User: The target is an orphan protein from Pseudoalteromonas tunicata.

Target sequence: MKKTDKKMNTAVIKQLNALCDELTFTLTGFRYVSHTLEAKSTQYAITVLLYFDTPENKDAAQLKKGEIVALIQSLLLPTGLTVNEKEIKWLIE

Starting minibinder: MSEEEREEVLERLRREAVELTKEIYRLYEEEGSEVEEIGVRLNPRNRFIRFWVTSVRDGELYFRYYFYDLDSGKLKRAN

This is the structural model for those sequences.
Amino acid sequence: MKKTDKKMNTAVIKQLNALCDELTFTLTGFRYVSHTLEAKSTQYAITVLLYFDTPENKDAAQLKKGEIVALIQSLLLPTGLTVNEKEIKWLIE
Amino acid sequence: MSEEEREEVLERLRREAVELTKEIYRLYEEEGSEVEEIGVRLNPRNRFIRFWVTSVRDGELYFRYYFYDLDSGKLKRAN
């Protein structure tokens, strides 16, 4: 990643720290969040990775997908990145 | 979790974060990378440490997440 991409990546990390704190509190079995960031010609493509301890807890969290996507969108709004359902991956640690 | 339990876990996480930061520097040195920044966030509720590391190798910046689980004692890369 280029040095100019570092500023965007740092902004994302800040917002995902807040996301991690919130999901830790509200979701049984949530472990942590990570991301990848790809620079394209005039914009960035982000993937948000949500990790759970078990498939059962992951599936239970996915019943709240709409609320979780809305939370992620709200937290990442200051970065200017667009995050929809397709940019979010639901994984087992 | 009582406030006392939370403070005890938090203190344990702080001690681990200091040692793990040193270990992260060693890992990057061994691969020939220069660490530019290590960020740390402690999560006493889930008994975790979140690290994010930026590094330089061959003039390029790299970014990695690491998570440390206090119960298992394992440090895992997460991207």

The structures are computed, as are the interface assessments behind every statement about binding, so nothing here is measured.

What does p.Glu36Asp/p.Arg50Met/p.Val53Ile do to the binder?

Advisor: It is predicted to strengthen binding and becomes the working design. On the binder's first strand, Asp36 keeps the salt bridge to target Lys6, which binder Glu37 now joins. On the second, Arg50 gives up hydrogen bonds to target Asn17 and the Val33 backbone, and Met50 lies against Tyr32 instead. Position 53 makes no lasting contact either way. No single substitution can take the credit.

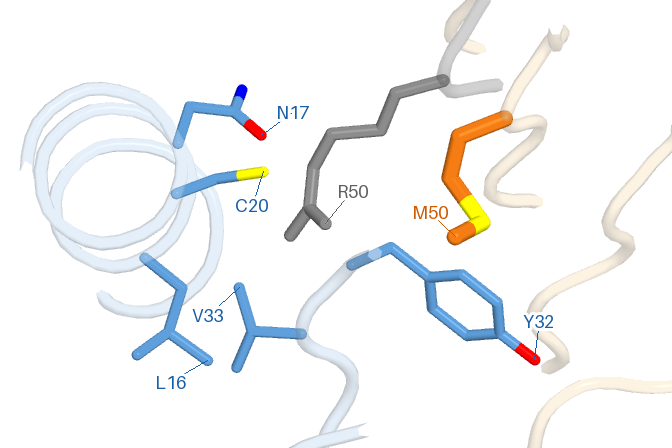
Close-up of p.Arg50Met near target Asn17, Tyr32 and Val33, with the old side chain gray, the new one orange and target residues blue. Throughout, dashed lines are the polar contacts of just the one model drawn; the discussion ignores those that don't recur across predictions.

User: What about p.Arg41His/p.Phe48Leu?

Advisor: The result is a predicted gain, and both are kept. Binder His41 still rests on target Asn17, though without arginine's backbone hydrogen bond, and reaches Asp21 through a hydrogen bond in place of a salt bridge. Leu48 covers target Arg31 and Tyr32 as phenylalanine did. Binder Asn43 and Asn46 gain hydrogen bonds to target Thr24, so the smaller side chains may let this region settle closer.

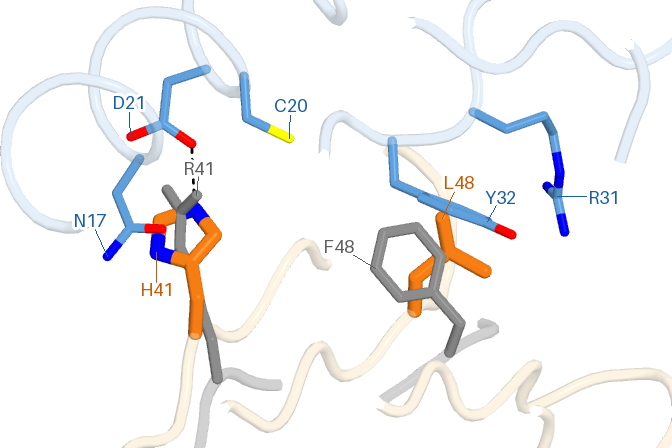
Close-up of p.Arg41His/p.Phe48Leu with target Asn17, Asp21, Arg31 and Tyr32.

User: How does p.Glu60Met/p.Leu61Tyr/p.Phe63Gln fare?

Advisor: This variant is expected to be a weaker binder and is dropped. On the binder's third strand, Met60 adds packing against target Met1, and Tyr61 retains leucine's contacts. Gln63 hydrogen-bonds to target Asn9 but loses the phenyl ring's contacts with Ile13 and His35. Putting a polar group beside that partly hydrophobic surface is a plausible cause, though it is not isolated.

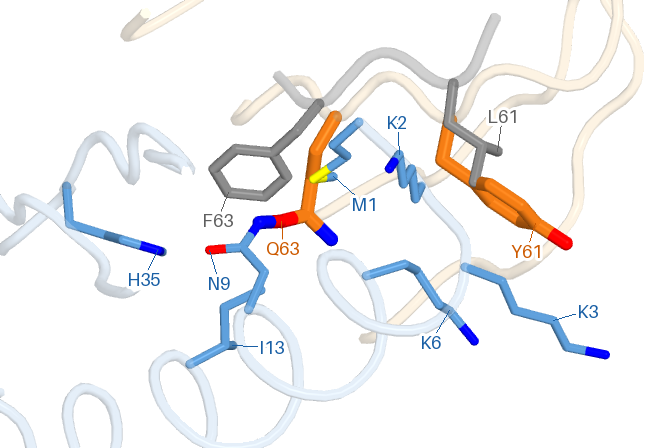
Close-up of p.Leu61Tyr/p.Phe63Gln with target Met1, Asn9, Ile13 and His35.

User: And p.Asn46Val/p.Thr54Leu/p.Glu60Leu?

Advisor: These are predicted to weaken binding, so the working design stands. Binder Asn46, in a loop, hydrogen-bonds to target Thr24 and the backbones of Phe30 and Arg31. Valine has no polar side-chain group and merely leans on Thr24. Leu54 gains packing against target Lys6, while Leu60 loses a faint touch on Met1. The missing hydrogen bonds seem the likeliest cost.

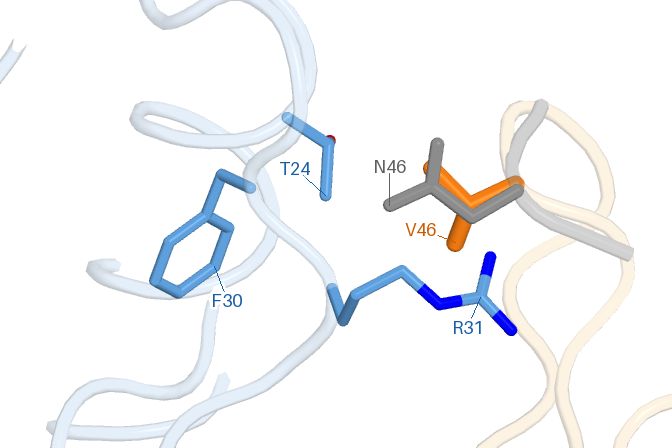
Close-up of p.Asn46Val with target Thr24, Phe30 and Arg31.

User: What happens with p.Met50Val/p.Phe63Lys?

Advisor: The predicted loss is large, and the pair is discarded. The binder can no longer be placed reliably, so there are no new contacts to read. In the working design, Met50 has no persistent contact at this stage, while Phe63 touches target Met1, Asn9, Ile13 and His35. A charge may be poorly accommodated there, although Val50 could also contribute.

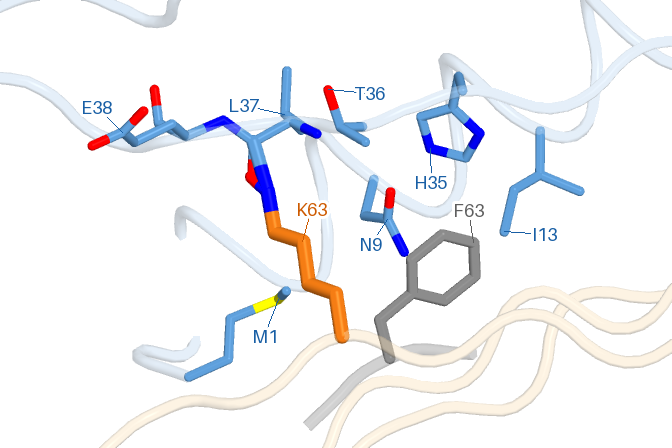
Close-up of p.Phe63Lys with target Met1, Asn9, Ile13 and His35.

User: What does p.Trp52Asp do by itself?

Advisor: It yields a predicted gain and joins the working design. Position 52, on the binder's second strand, touches target Ile13 before and after. Binder Leu61 picks up target Lys2, and Phe63 trades Ile13 and His35 for Lys6. Aspartate is no natural partner for isoleucine, so removing the bulky ring may be what helps, but the contacts do not settle it.

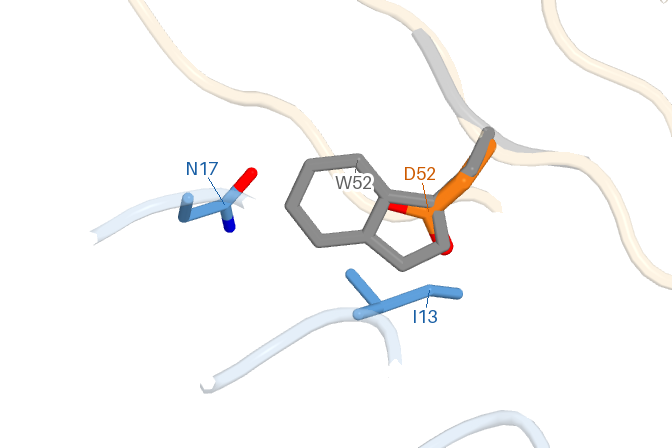
Close-up of p.Trp52Asp with target Ile13 and Asn17.

User: What about p.Glu30Ala/p.Phe67Val?

Advisor: This design is expected to be a stronger binder, and both substitutions carry forward. Position 30, in the binder's helix, has no regular target contact either way. Val67 sits against target Tyr32 as phenylalanine did, and binder Lys76 regains a salt bridge to target Glu93. Valine suits strands and appears large enough here, but either substitution could be responsible.

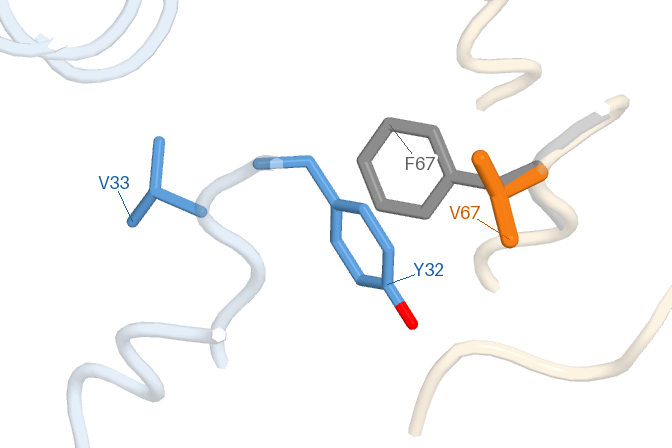
Close-up of p.Phe67Val with target Tyr32 and Val33.

User: How does p.Glu37Gln/p.Ala78Met turn out?

Advisor: It is predicted to weaken binding sharply and is set aside. No dependable bound arrangement emerges. Gln37 lacks the charge for the salt bridge to target Lys6. Binder Ala78, in the final loop, nestles against target Tyr32 while its backbone hydrogen-bonds to Ser34, and methionine may be too large for that spot.

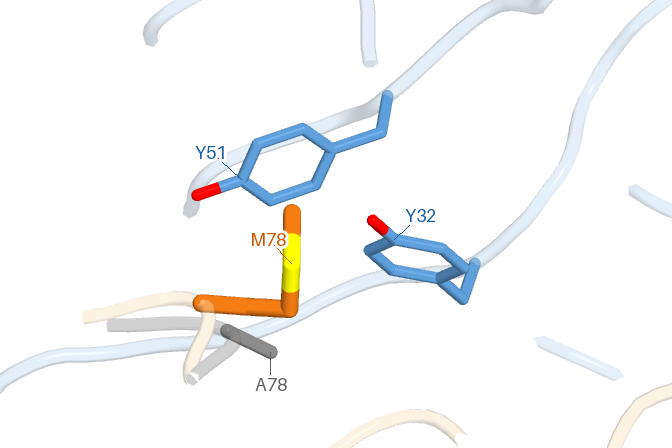
Close-up of p.Ala78Met with target Tyr32 and Tyr51.

User: And p.Tyr65Val/p.Asn79Gln?

Advisor: A predicted loss leaves the working design unchanged. Binder Tyr65 lies over target Ser34 and His35 and hydrogen-bonds to the histidine, whereas valine reaches only Ser34. At the binder's tail, Gln79 touches target Thr36 but forfeits asparagine's hydrogen bond to the His35 backbone. Binder Asn46 also loses a backbone bond to target Arg31. Releasing His35 at both positions may explain the result.

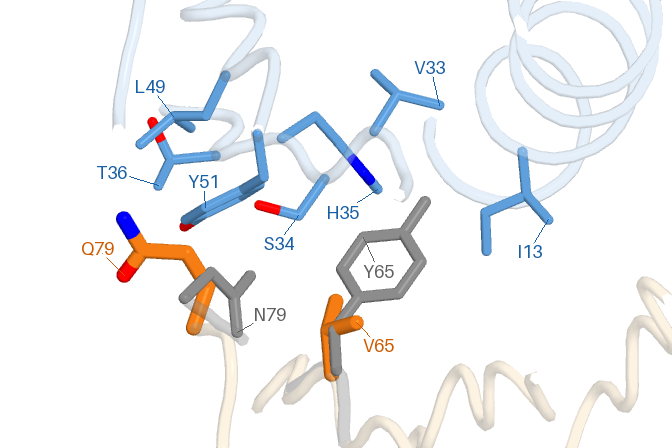
Close-up of p.Tyr65Val/p.Asn79Gln with target Ser34, His35 and Thr36.

User: What is the effect of p.Asn46Tyr/p.Leu48Glu?

Advisor: The variant is expected to be a much weaker binder and is not kept. Tyr46 abandons asparagine's hydrogen bonds for contacts with target Gly29, Arg31 and Asp53. Glu48 forms a salt bridge with target Arg31 but gives up leucine's packing there and on Tyr32. Binder Glu37, His41 and Asn43 lose their links to target Lys6, Asp21 and Thr24, suggesting that the binder shifts and the new contacts cannot compensate.

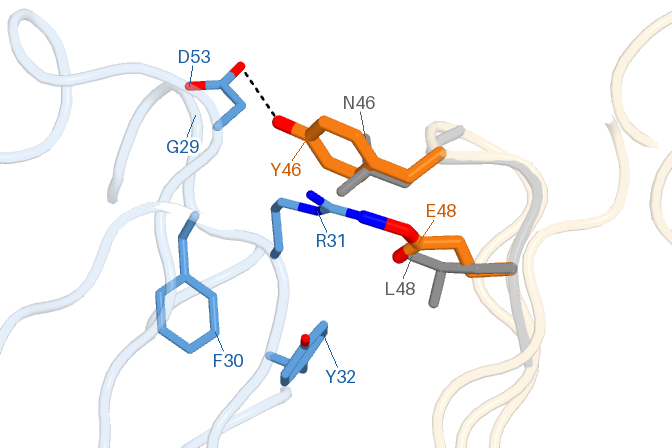
Close-up of p.Asn46Tyr/p.Leu48Glu with target Gly29, Arg31, Tyr32 and Asp53, the old binder overlaid on the new pose.

User: What about p.Glu37Asn alone?

Advisor: Predicted binding is essentially unchanged, so Glu37 stays. Asparagine loses the salt bridge to target Lys6 and finds no replacement, but binder Asp36 may be partner enough for that lysine. This makes Met78 the stronger suspect in the p.Glu37Gln/p.Ala78Met step.

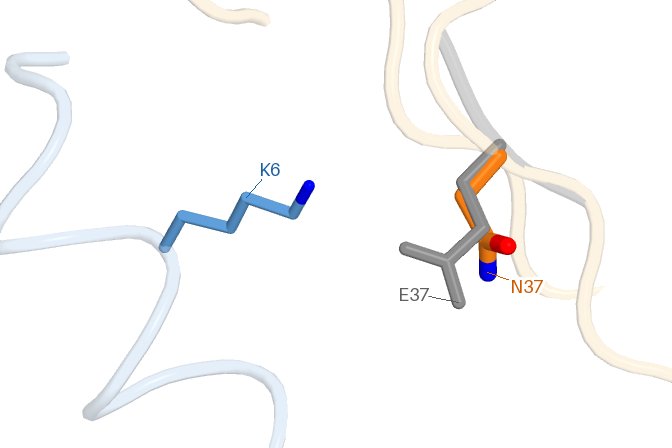
Close-up of p.Glu37Asn with target Lys6.

User: And p.Leu61Tyr alone?

Advisor: It makes no appreciable predicted difference and is not adopted. Tyrosine keeps the backbone-to-backbone hydrogen bond with target Met1 and the packing on Met1 and Lys2, adding Lys3. The earlier loss involving Tyr61 therefore more probably comes from Gln63 or Met60.

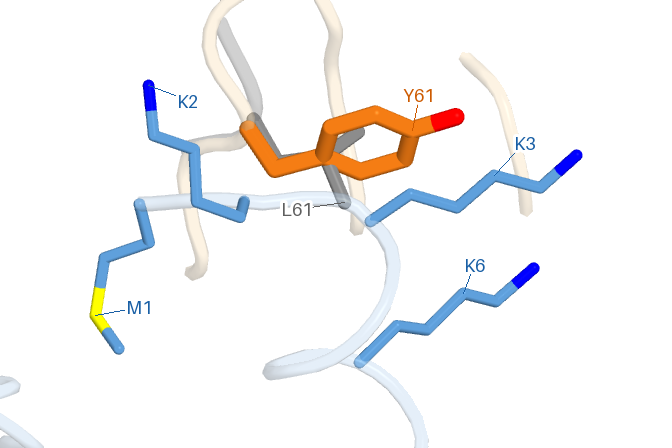
Close-up of p.Leu61Tyr with target Met1, Lys2 and Lys3.

User: How does p.Glu60Gln fare?

Advisor: Binding is expected to stay about level, and Glu60 remains. Glutamate only grazes target Met1, while glutamine hydrogen-bonds to its backbone. A bond to a chain end, often mobile and exposed to water, may be worth little.

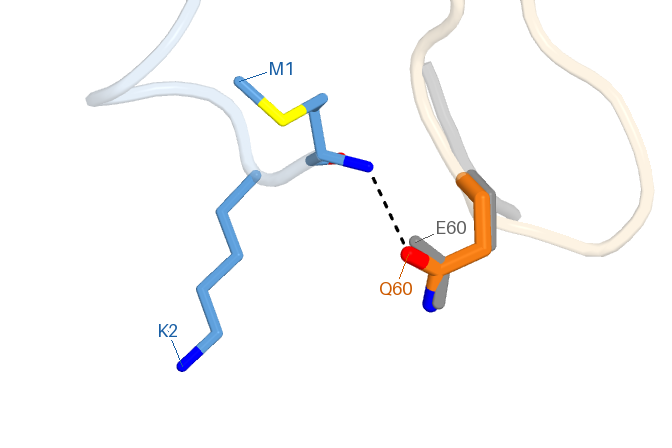
Close-up of p.Glu60Gln with target Met1 and Lys2.

User: What does p.Tyr65Leu do?

Advisor: The prediction is a tie, so Tyr65 is retained. Like valine, leucine touches target Ser34 and loses His35. Elsewhere, binder Met50 gains target Cys20 and Glu37 packs against Lys6, while the salt bridge from binder Lys76 to target Glu93 disappears. Tyrosine's hydrogen bond thus looks dispensable, and the earlier loss may reflect valine's shape, Gln79 or both.

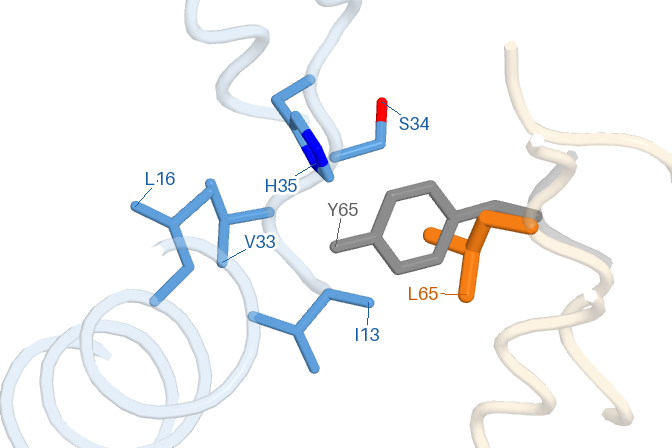
Close-up of p.Tyr65Leu with target Ser34 and His35.

User: What about p.Leu61Ala/p.Phe63Leu?

Advisor: There is neither a predicted gain nor a loss, and the working design holds. Ala61 moves its backbone hydrogen bond from target Met1 to Thr4 and sheds leucine's packing. Leu63 touches target His35 in place of Met1, Asp5, Lys6 and Asn9. Binder Glu60 and Tyr62 pick up target Lys3 and Met1, so the target's first residues appear able to rearrange.

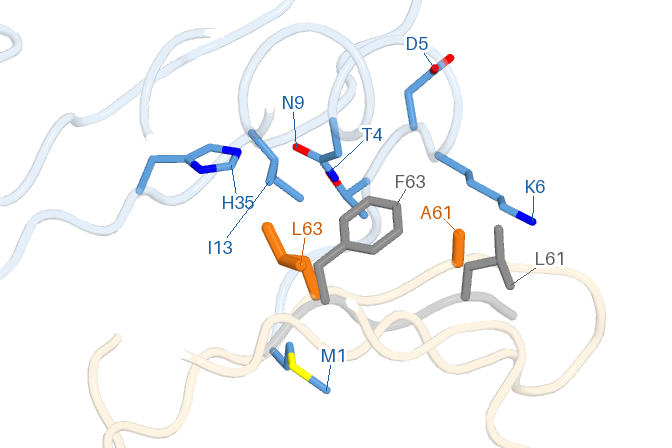
Close-up of p.Leu61Ala/p.Phe63Leu with target Met1, Thr4, Asn9 and His35.

User: And p.Met50Ala/p.Leu61His?

Advisor: The pair brings a large predicted loss and is dropped. Ala50 loses methionine's contact with target Tyr32. His61 bonds through its backbone to target Thr4 instead of Met1 and rests on Lys6, while binder Phe63 moves from Met1 and Lys6 toward Ile13 and His35. Since position 61 tolerates tyrosine and alanine in other variants, shortening Met50 is the likelier cause, though histidine is not cleared.

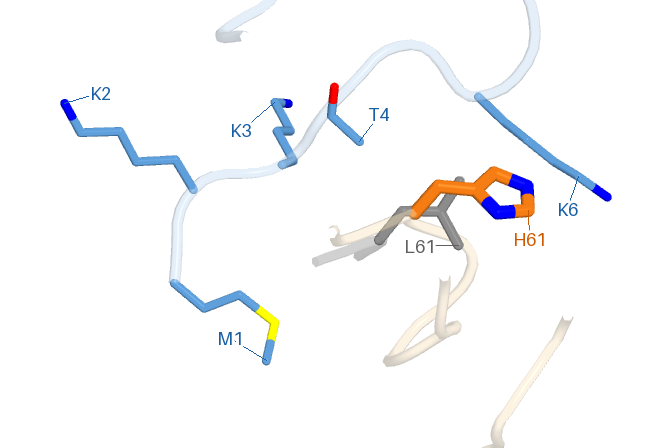
Close-up of p.Leu61His with target Met1, Thr4 and Lys6.

User: Which design is best overall?

Advisor: The working design reached with p.Glu30Ala/p.Phe67Val is expected to be a far stronger binder than the start, and its interface is predicted with confidence. It carries p.Glu30Ala/p.Glu36Asp/p.Arg41His/p.Phe48Leu/p.Arg50Met/p.Trp52Asp/p.Val53Ile/p.Phe67Val.

Final sequence: MSEEEREEVLERLRREAVELTKEIYRLYEAEGSEVDEIGVHLNPRNRLIMFDITSVRDGELYFRYYVYDLDSGKLKRAN

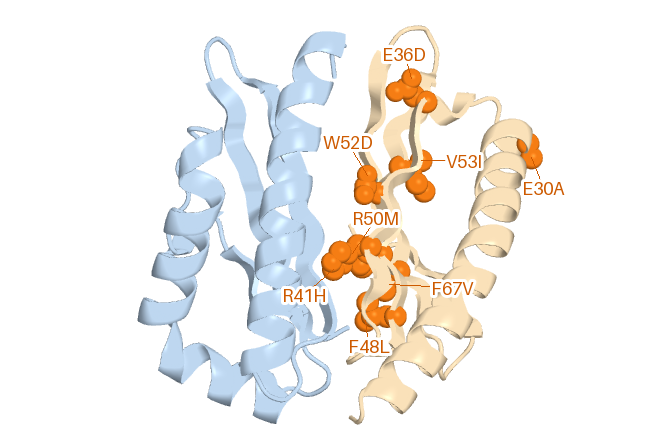
The final complex, with the target pale blue, the binder pale orange and side chains that differ from the start as orange spheres.

User: What does this target want from a binder?

Advisor: The predictions favor modest nonpolar side chains around target Tyr32, supplied by binder Leu48, Met50, Val67 and Ala78. They also favor compact hydrogen-bonding residues, with binder His41 facing target Asp21, and Asn43 and Asn46 engaging Thr24. Asn46 additionally holds the backbone of target Phe30 and Arg31. Binder positions 63 and 65 accept their aromatic residues or leucine, and Asn79 anchors the target His35 backbone. Acidic binder residues meet target Lys6 and Arg31, although Glu37 appears optional, and positions 60 and 61 offer little to gain.

The clearest single preference is aspartate over tryptophan at binder position 52. The cautions all come from combined substitutions and are less certain: the predictions disfavor replacing Asn46 with valine or tyrosine, charging position 48, shortening Met50, making position 63 polar or charged, enlarging Ala78, and changing Tyr65 to valine together with Asn79 to glutamine.